A minibinder against a bacterial cold-shock domain

The target is a cold-shock domain (CSD) from a protein of the Terrabacteria group, a fold known for binding single-stranded nucleic acids.

Target sequence: MDSGKVKFFNAEKGFGFIIVDGSNEEIFVHYSGIAAQGYKSLNEGQAVMFDIVDGRRGKQAENVKPL

Starting design, a minibinder of 94 residues: SQEQIAARIEELFARLQEVRERGEPKNKAYEIIVELTDLIGKSKNFERFLRRLARIAVKEGMGQTLVQIGRVEFDDEEKVKEAKRLVKEFVAQQ

Modelled complex:
Amino acid sequence: MDSGKVKFFNAEKGFGFIIVDGSNEEIFVHYSGIAAQGYKSLNEGQAVMFDIVDGRRGKQAENVKPL
Amino acid sequence: SQEQIAARIEELFARLQEVRERGEPKNKAYEIIVELTDLIGKSKNFERFLRRLARIAVKEGMGQTLVQIGRVEFDDEEKVKEAKRLVKEFVAQQ
Repeated sequence: MDSGKVKFFNAEKGFGFIIVDGSNEEIFVHYSGIAAQGYKSLNEGQAVMFDIVDGRRGKQAENVKPL
Repeated sequence: SQEQIAARIEELFARLQEVRERGEPKNKAYEIIVELTDLIGKSKNFERFLRRLARIAVKEGMGQTLVQIGRVEFDDEEKVKEAKRLVKEFVAQQ
């Protein structure tokens, strides 16, 4: 379980990136990886927690939840 | 059409310049860059427009982010490799 801040999230395209706390690594997030019911979106600068998994495009965030 | 794609790309470059000059929220720049990357990937003038975008992205400290957006928006790895090459080129020129 990692934490970070949303760099940006494009709701129309359904993806964005999270900056991982400590490492400054940028991690891809797809809307399907957001752990919420209903409308799935994130806001710039939002503090989140998540799992890092291997995906088709390399590492990506899953089970993304607000802190 | 390719003409419509090129016209929209030029419009978005102009908007990106305005966002940069006015110091608007970074999310506005990212929105424009995502749309530019999508359209550039569909343009027959891919290399010309990508070079222009990469120069701006590197100048703004967004070179790695452009490559990562390209991994989402581009339909083949050769386009992603070109984005990486251009970003590396412009980083070396700074």

The site lies on the target's β-sheet, where Phe8, Phe15, Phe17 and Phe28 form an aromatic patch. Around it are Lys7, Asn10 and Glu26 on the strands, and Lys13 and Glu44 in loops. The binder faces this surface with helices 2 and 4. Each design makes one edit to the baseline, the best design up to that point. All structures and outcomes here are computed predictions, judged at the interface, and none is measured.

1. Tyr30→Leu replaces a helix 2 residue that lies against the target's Lys7 and Phe8 and hydrogen-bonds to the lysine. Benchmarked against the baseline, the variant ranks lower for predicted binding. No reliable pose emerges, so the cause is uncertain, though leucine lacks both the ring and the hydroxyl.

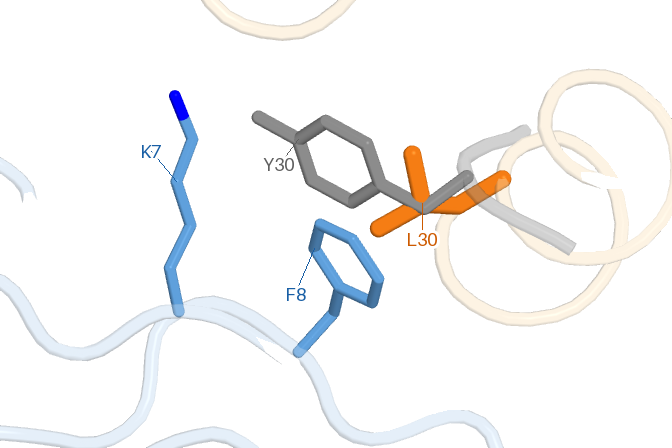
Tyr30→Leu, with the old side chain in gray, the new one in orange, and the target's Lys7 and Phe8 in blue. Here and below, any dashes link polar atoms that lie close in one sampled model; some don't hold up in repeat predictions, and the text doesn't count them.

2. Asp38→Tyr, also on helix 2, changes a residue that forms a salt bridge with the target's Lys13. Were the binder to take on this edit, the expected result would be a loss of binding. The complex cannot be modelled with confidence; a neutral, bulky ring is probably a poor substitute for the charge pair.

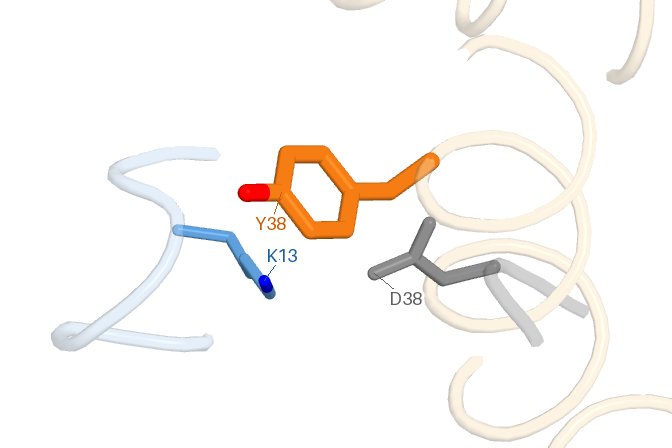
Asp38→Tyr beside the target's Lys13.

3. Ile69→Arg alters a helix 4 residue that rests on the target's Phe8. According to the structural model, the edit decreases binding. The binder's placement is uncertain, but burying a charge against aromatic rings would plausibly be costly.

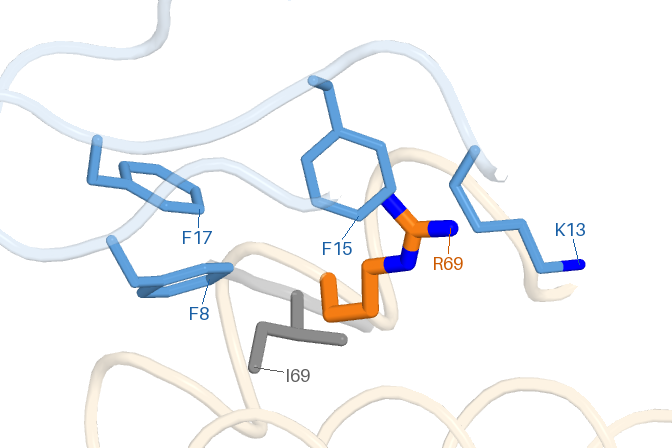
Ile69→Arg, laid onto the earlier design's pose, with the target's Phe8, Lys13, Phe15 and Phe17.

4. Glu73→Leu replaces helix 4's salt-bridge partner for the target's Lys13. Carrying this edit, the binder is predicted to attach more firmly. Leu73 settles against the target's Phe15, which the binder's Ile69 now touches too. Covering the ring seems to be worth more than the salt bridge, perhaps because Asp38 already offers the lysine a partner. The edit enters the baseline.

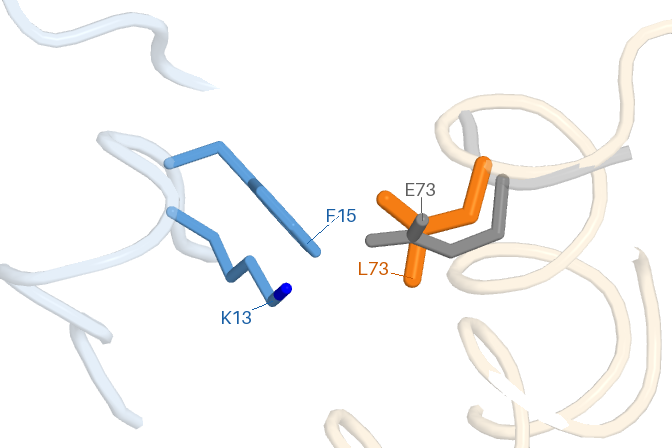
Glu73→Leu with the target's Lys13 and Phe15.

5. Tyr30→Phe keeps the ring that meets the target's Lys7 and Phe8 and removes the hydroxyl bonded to Lys7. Versus the baseline, it is predicted to bind worse. No dependable pose is found, but the hydroxyl is the only difference, which suggests that it contributes.

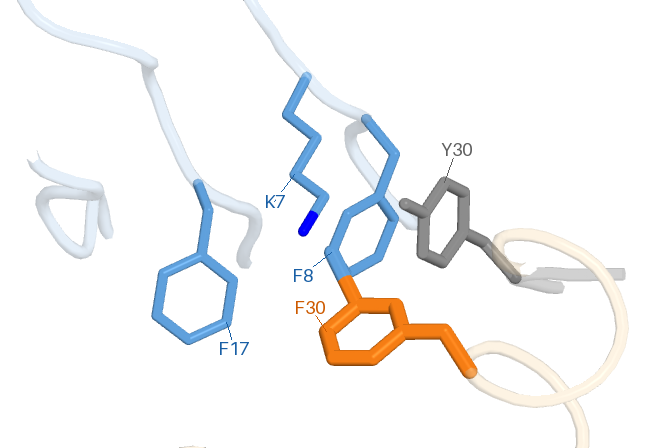
Tyr30→Phe with the target's Lys7, Phe8 and Phe17.

6. Tyr30→Ala cuts the same partner of the target's Lys7 and Phe8 back to a methyl group. The variant's modelled engagement with the target fades. Its geometry is unresolved, though alanine presumably supplies neither the packing nor the hydrogen bond.

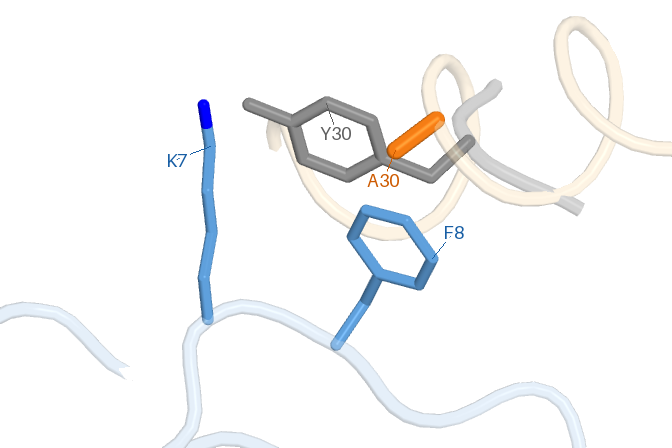
Tyr30→Ala with the target's Lys7 and Phe8.

7. Gln68→Asn shortens a helix 4 side chain that touches the target's Phe17. Set against the baseline, the variant ranks higher for predicted binding. Asn68 still touches Phe17 and adds a hydrogen bond to the target's Glu26, although the binder's Ile69 loses its contact with Phe15. The shorter chain probably puts the amide where it can serve both partners. The edit joins Leu73 in the baseline.

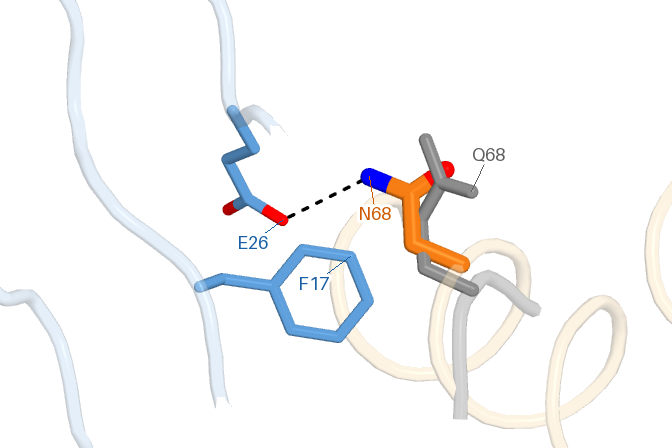
Gln68→Asn with the target's Phe17 and Glu26.

8. Asn27→Gln lengthens a helix 2 residue that lies against the target's Glu44. Were the binder to adopt it, predicted binding would stay about the same. Gln27 keeps that contact and makes backbone-mediated hydrogen bonds with the target's Phe9 and Glu44, while the binder's Arg71 gains one with the target's Arg57. Why these additions bring no clear gain is not evident from the contacts. The baseline keeps Asn27.

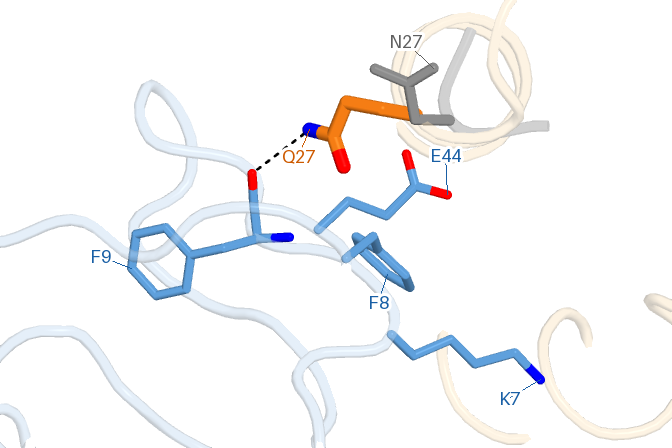
Asn27→Gln with the target's Lys7, Phe8, Phe9 and Glu44.

9. Asn27→Asp turns the amide next to the target's Glu44 into a carboxylate. In the model, the edit decreases binding. Asp27 still touches Glu44 and makes a backbone hydrogen bond with it, but the two negative charges now sit close together and probably repel.

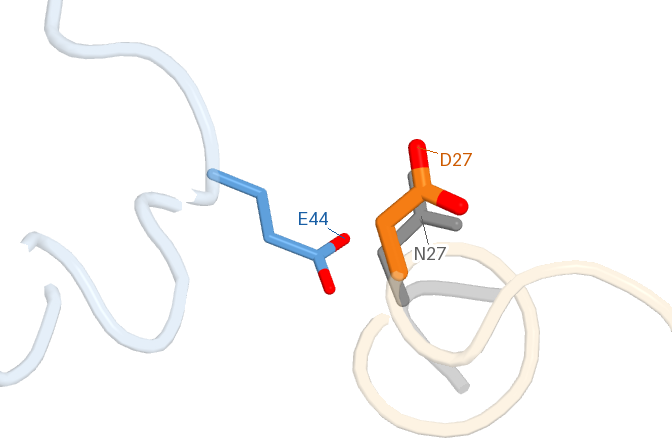
Asn27→Asp beside the target's Glu44.

10. Tyr30→Phe is now made on the baseline carrying Gln68→Asn/Glu73→Leu, where the tyrosine still bonds to the target's Lys7 and touches Lys7 and Phe8. With this edit, the binder is expected to attach less firmly. Phe30 keeps the packing but has no hydrogen bond, and the binder's Asn27 loses touch with the target's Glu44. The ring alone again appears insufficient.

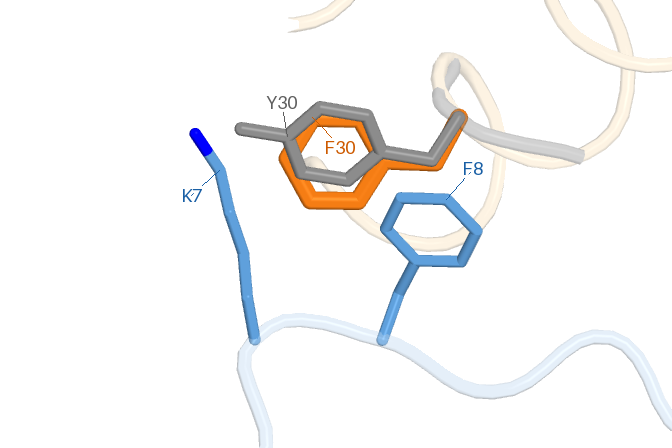
Tyr30→Phe with the target's Lys7 and Phe8.

11. Val34→Met changes a helix 2 residue in contact with the target's Phe8, Lys13 and Phe15. Versus the baseline, it is predicted to bind far worse. Met34 keeps those neighbours and reaches the target's Asn10, but the interface rearranges. The binder gains hydrogen bonds from Asn27 to Glu44 and from Tyr30 to Glu26, and loses those from Thr65 to Lys7 and from Asn68 to Glu26. Its Ile69 also trades Phe8 for Phe15. The longer side chain may be pushing helix 4 out of position.

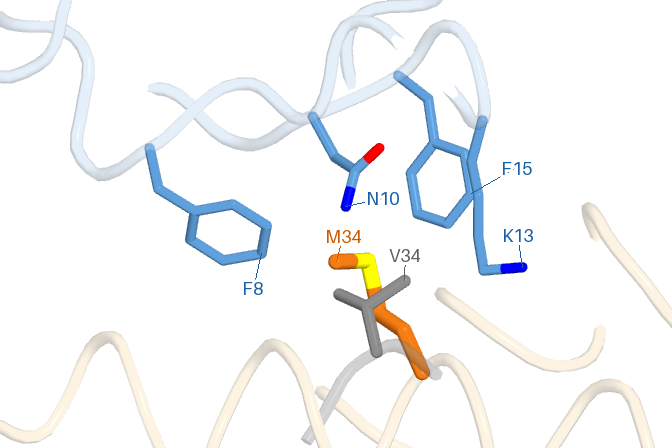
Val34→Met with the target's Phe8, Asn10, Lys13 and Phe15.

12. Asn27→Lys puts a positive charge where the asparagine touches the target's Glu44. The variant's engagement with the target is expected to weaken. Lys27 only grazes Glu44 and forms no salt bridge. Since neither charge matches asparagine or glutamine, the position seems to prefer a neutral amide.

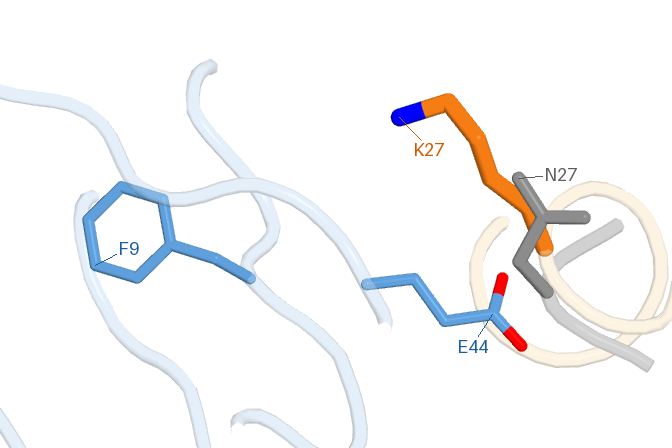
Asn27→Lys with the target's Phe9 and Glu44.

13. Ile69→Ala shrinks the side chain resting on the target's Phe8. Benchmarked against the baseline, the variant ranks far lower for predicted binding. The model settles on no trustworthy arrangement. Together with the arginine result, this suggests a need for both bulk and nonpolar character.

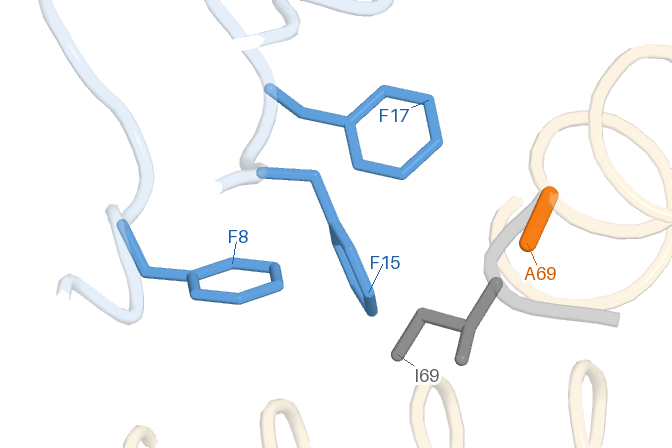
Ile69→Ala with the target's Phe8, Phe15 and Phe17.

14. Asn68→Trp puts an indole in place of the amide that touches the target's Phe17 and bonds to Glu26. Were the binder to take it on, the predicted result would be a large loss of binding. The pose is uncertain; the ring may be too big for a position where even glutamine trails asparagine.

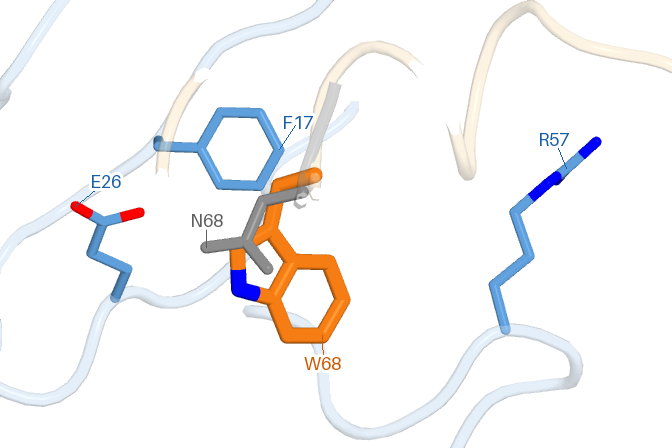
Asn68→Trp with the target's Phe17, Glu26 and Arg57.

15. Val72→Phe enlarges a helix 4 residue that sits against the target's Phe15 and Phe28. According to the structural model, binding decreases. Phe72 keeps Phe28 and gains a backbone hydrogen bond with the target's Arg57, but loses Phe15. Compact valine probably fits the two rings better.

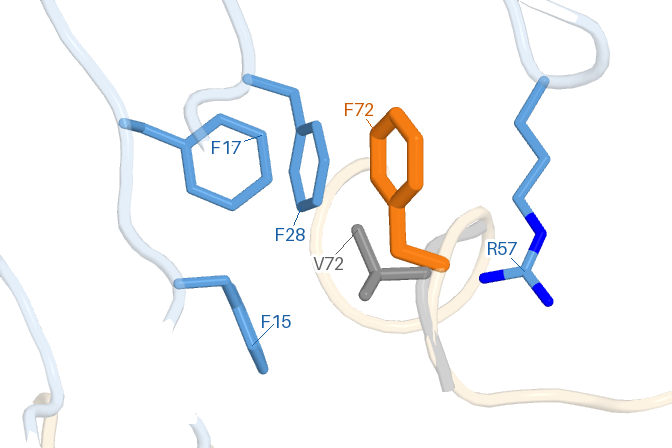
Val72→Phe with the target's Phe15, Phe17, Phe28 and Arg57.

16. Asn68→Glu brings a longer, acidic side chain to the position that meets the target's Phe17 and Glu26. Carrying it, the binder is predicted to attach less firmly. Glu68 stays on Phe17, and the binder's Asn27 gains a backbone hydrogen bond with Glu44, but the bond to Glu26 disappears. The likely reason is that a carboxylate has no hydrogen to donate to it.

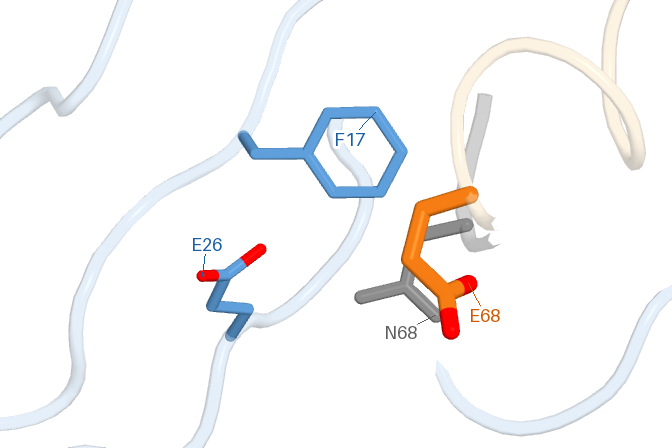
Asn68→Glu with the target's Phe17 and Glu26.

17. Met62→Glu changes a helix 4 residue that has no consistent contact with the target. Versus the baseline, it is predicted to bind far better. Glu62 forms a salt bridge with the target's Lys7, which apparently outweighs its closeness to the target's acidic Glu26. The binder's Asn27 exchanges packing on Glu44 for a backbone hydrogen bond, and its Val34 leaves Lys13. The edit is kept.

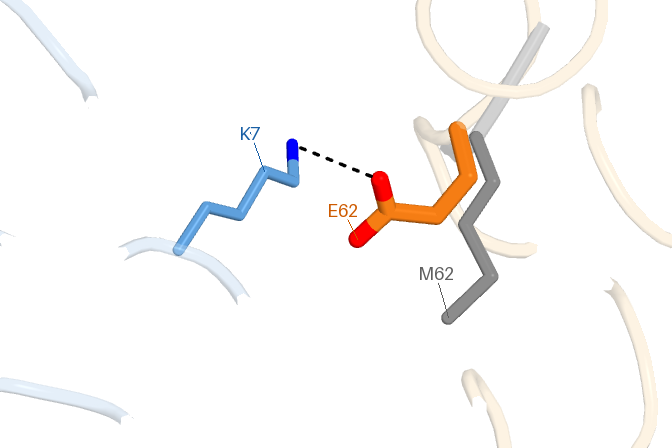
Met62→Glu beside the target's Lys7.

The best design overall carries Met62→Glu/Gln68→Asn/Glu73→Leu. It ranks far above the start for predicted binding, and its interface is modelled with confidence.

Final sequence: SQEQIAARIEELFARLQEVRERGEPKNKAYEIIVELTDLIGKSKNFERFLRRLARIAVKEGEGQTLVNIGRVLFDDEEKVKEAKRLVKEFVAQQ

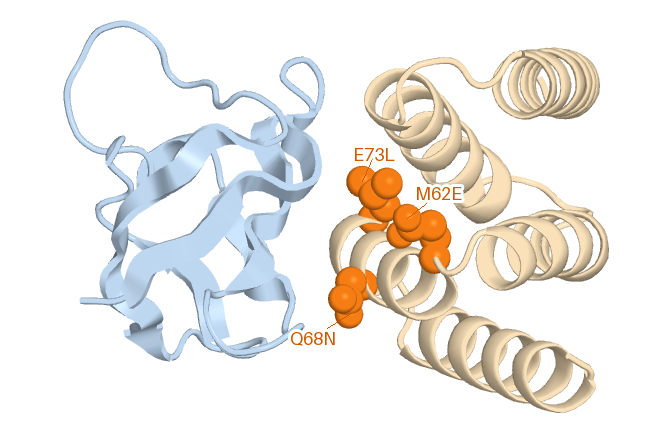
The whole final complex, with the target in pale blue, the binder in pale orange, and the side chains that differ from the start as orange spheres.

Against this target, the predictions favor closely fitted aliphatic side chains over the aromatic patch. The binder's Val34 covers Phe8 and Phe15, Ile69 covers Phe8, Val72 spans Phe15 and Phe28, and Leu73 adds to Phe15. Size appears to matter in both directions: enlarging position 34 or 72 is disfavored, as is shrinking or charging position 69.

Around the patch, they favor well-placed polar partners. The binder's Glu62 and Asp38 pair with the target's Lys7 and Lys13. Its Asn68 offers Glu26 a short amide while touching Phe17, and its Thr65, never varied, bonds to Lys7 and Glu26. Position 30 prefers tyrosine to every replacement tried, although the final model shows only its packing on Lys7 and Phe8. Position 27 does best with a neutral amide.

The predictions argue against either charge at binder position 27, a bulky or acidic residue at 68, and exchanging the acid at 38 for an aromatic ring. Added contacts alone are a poor guide, especially when they disturb the fit on the target's phenylalanines.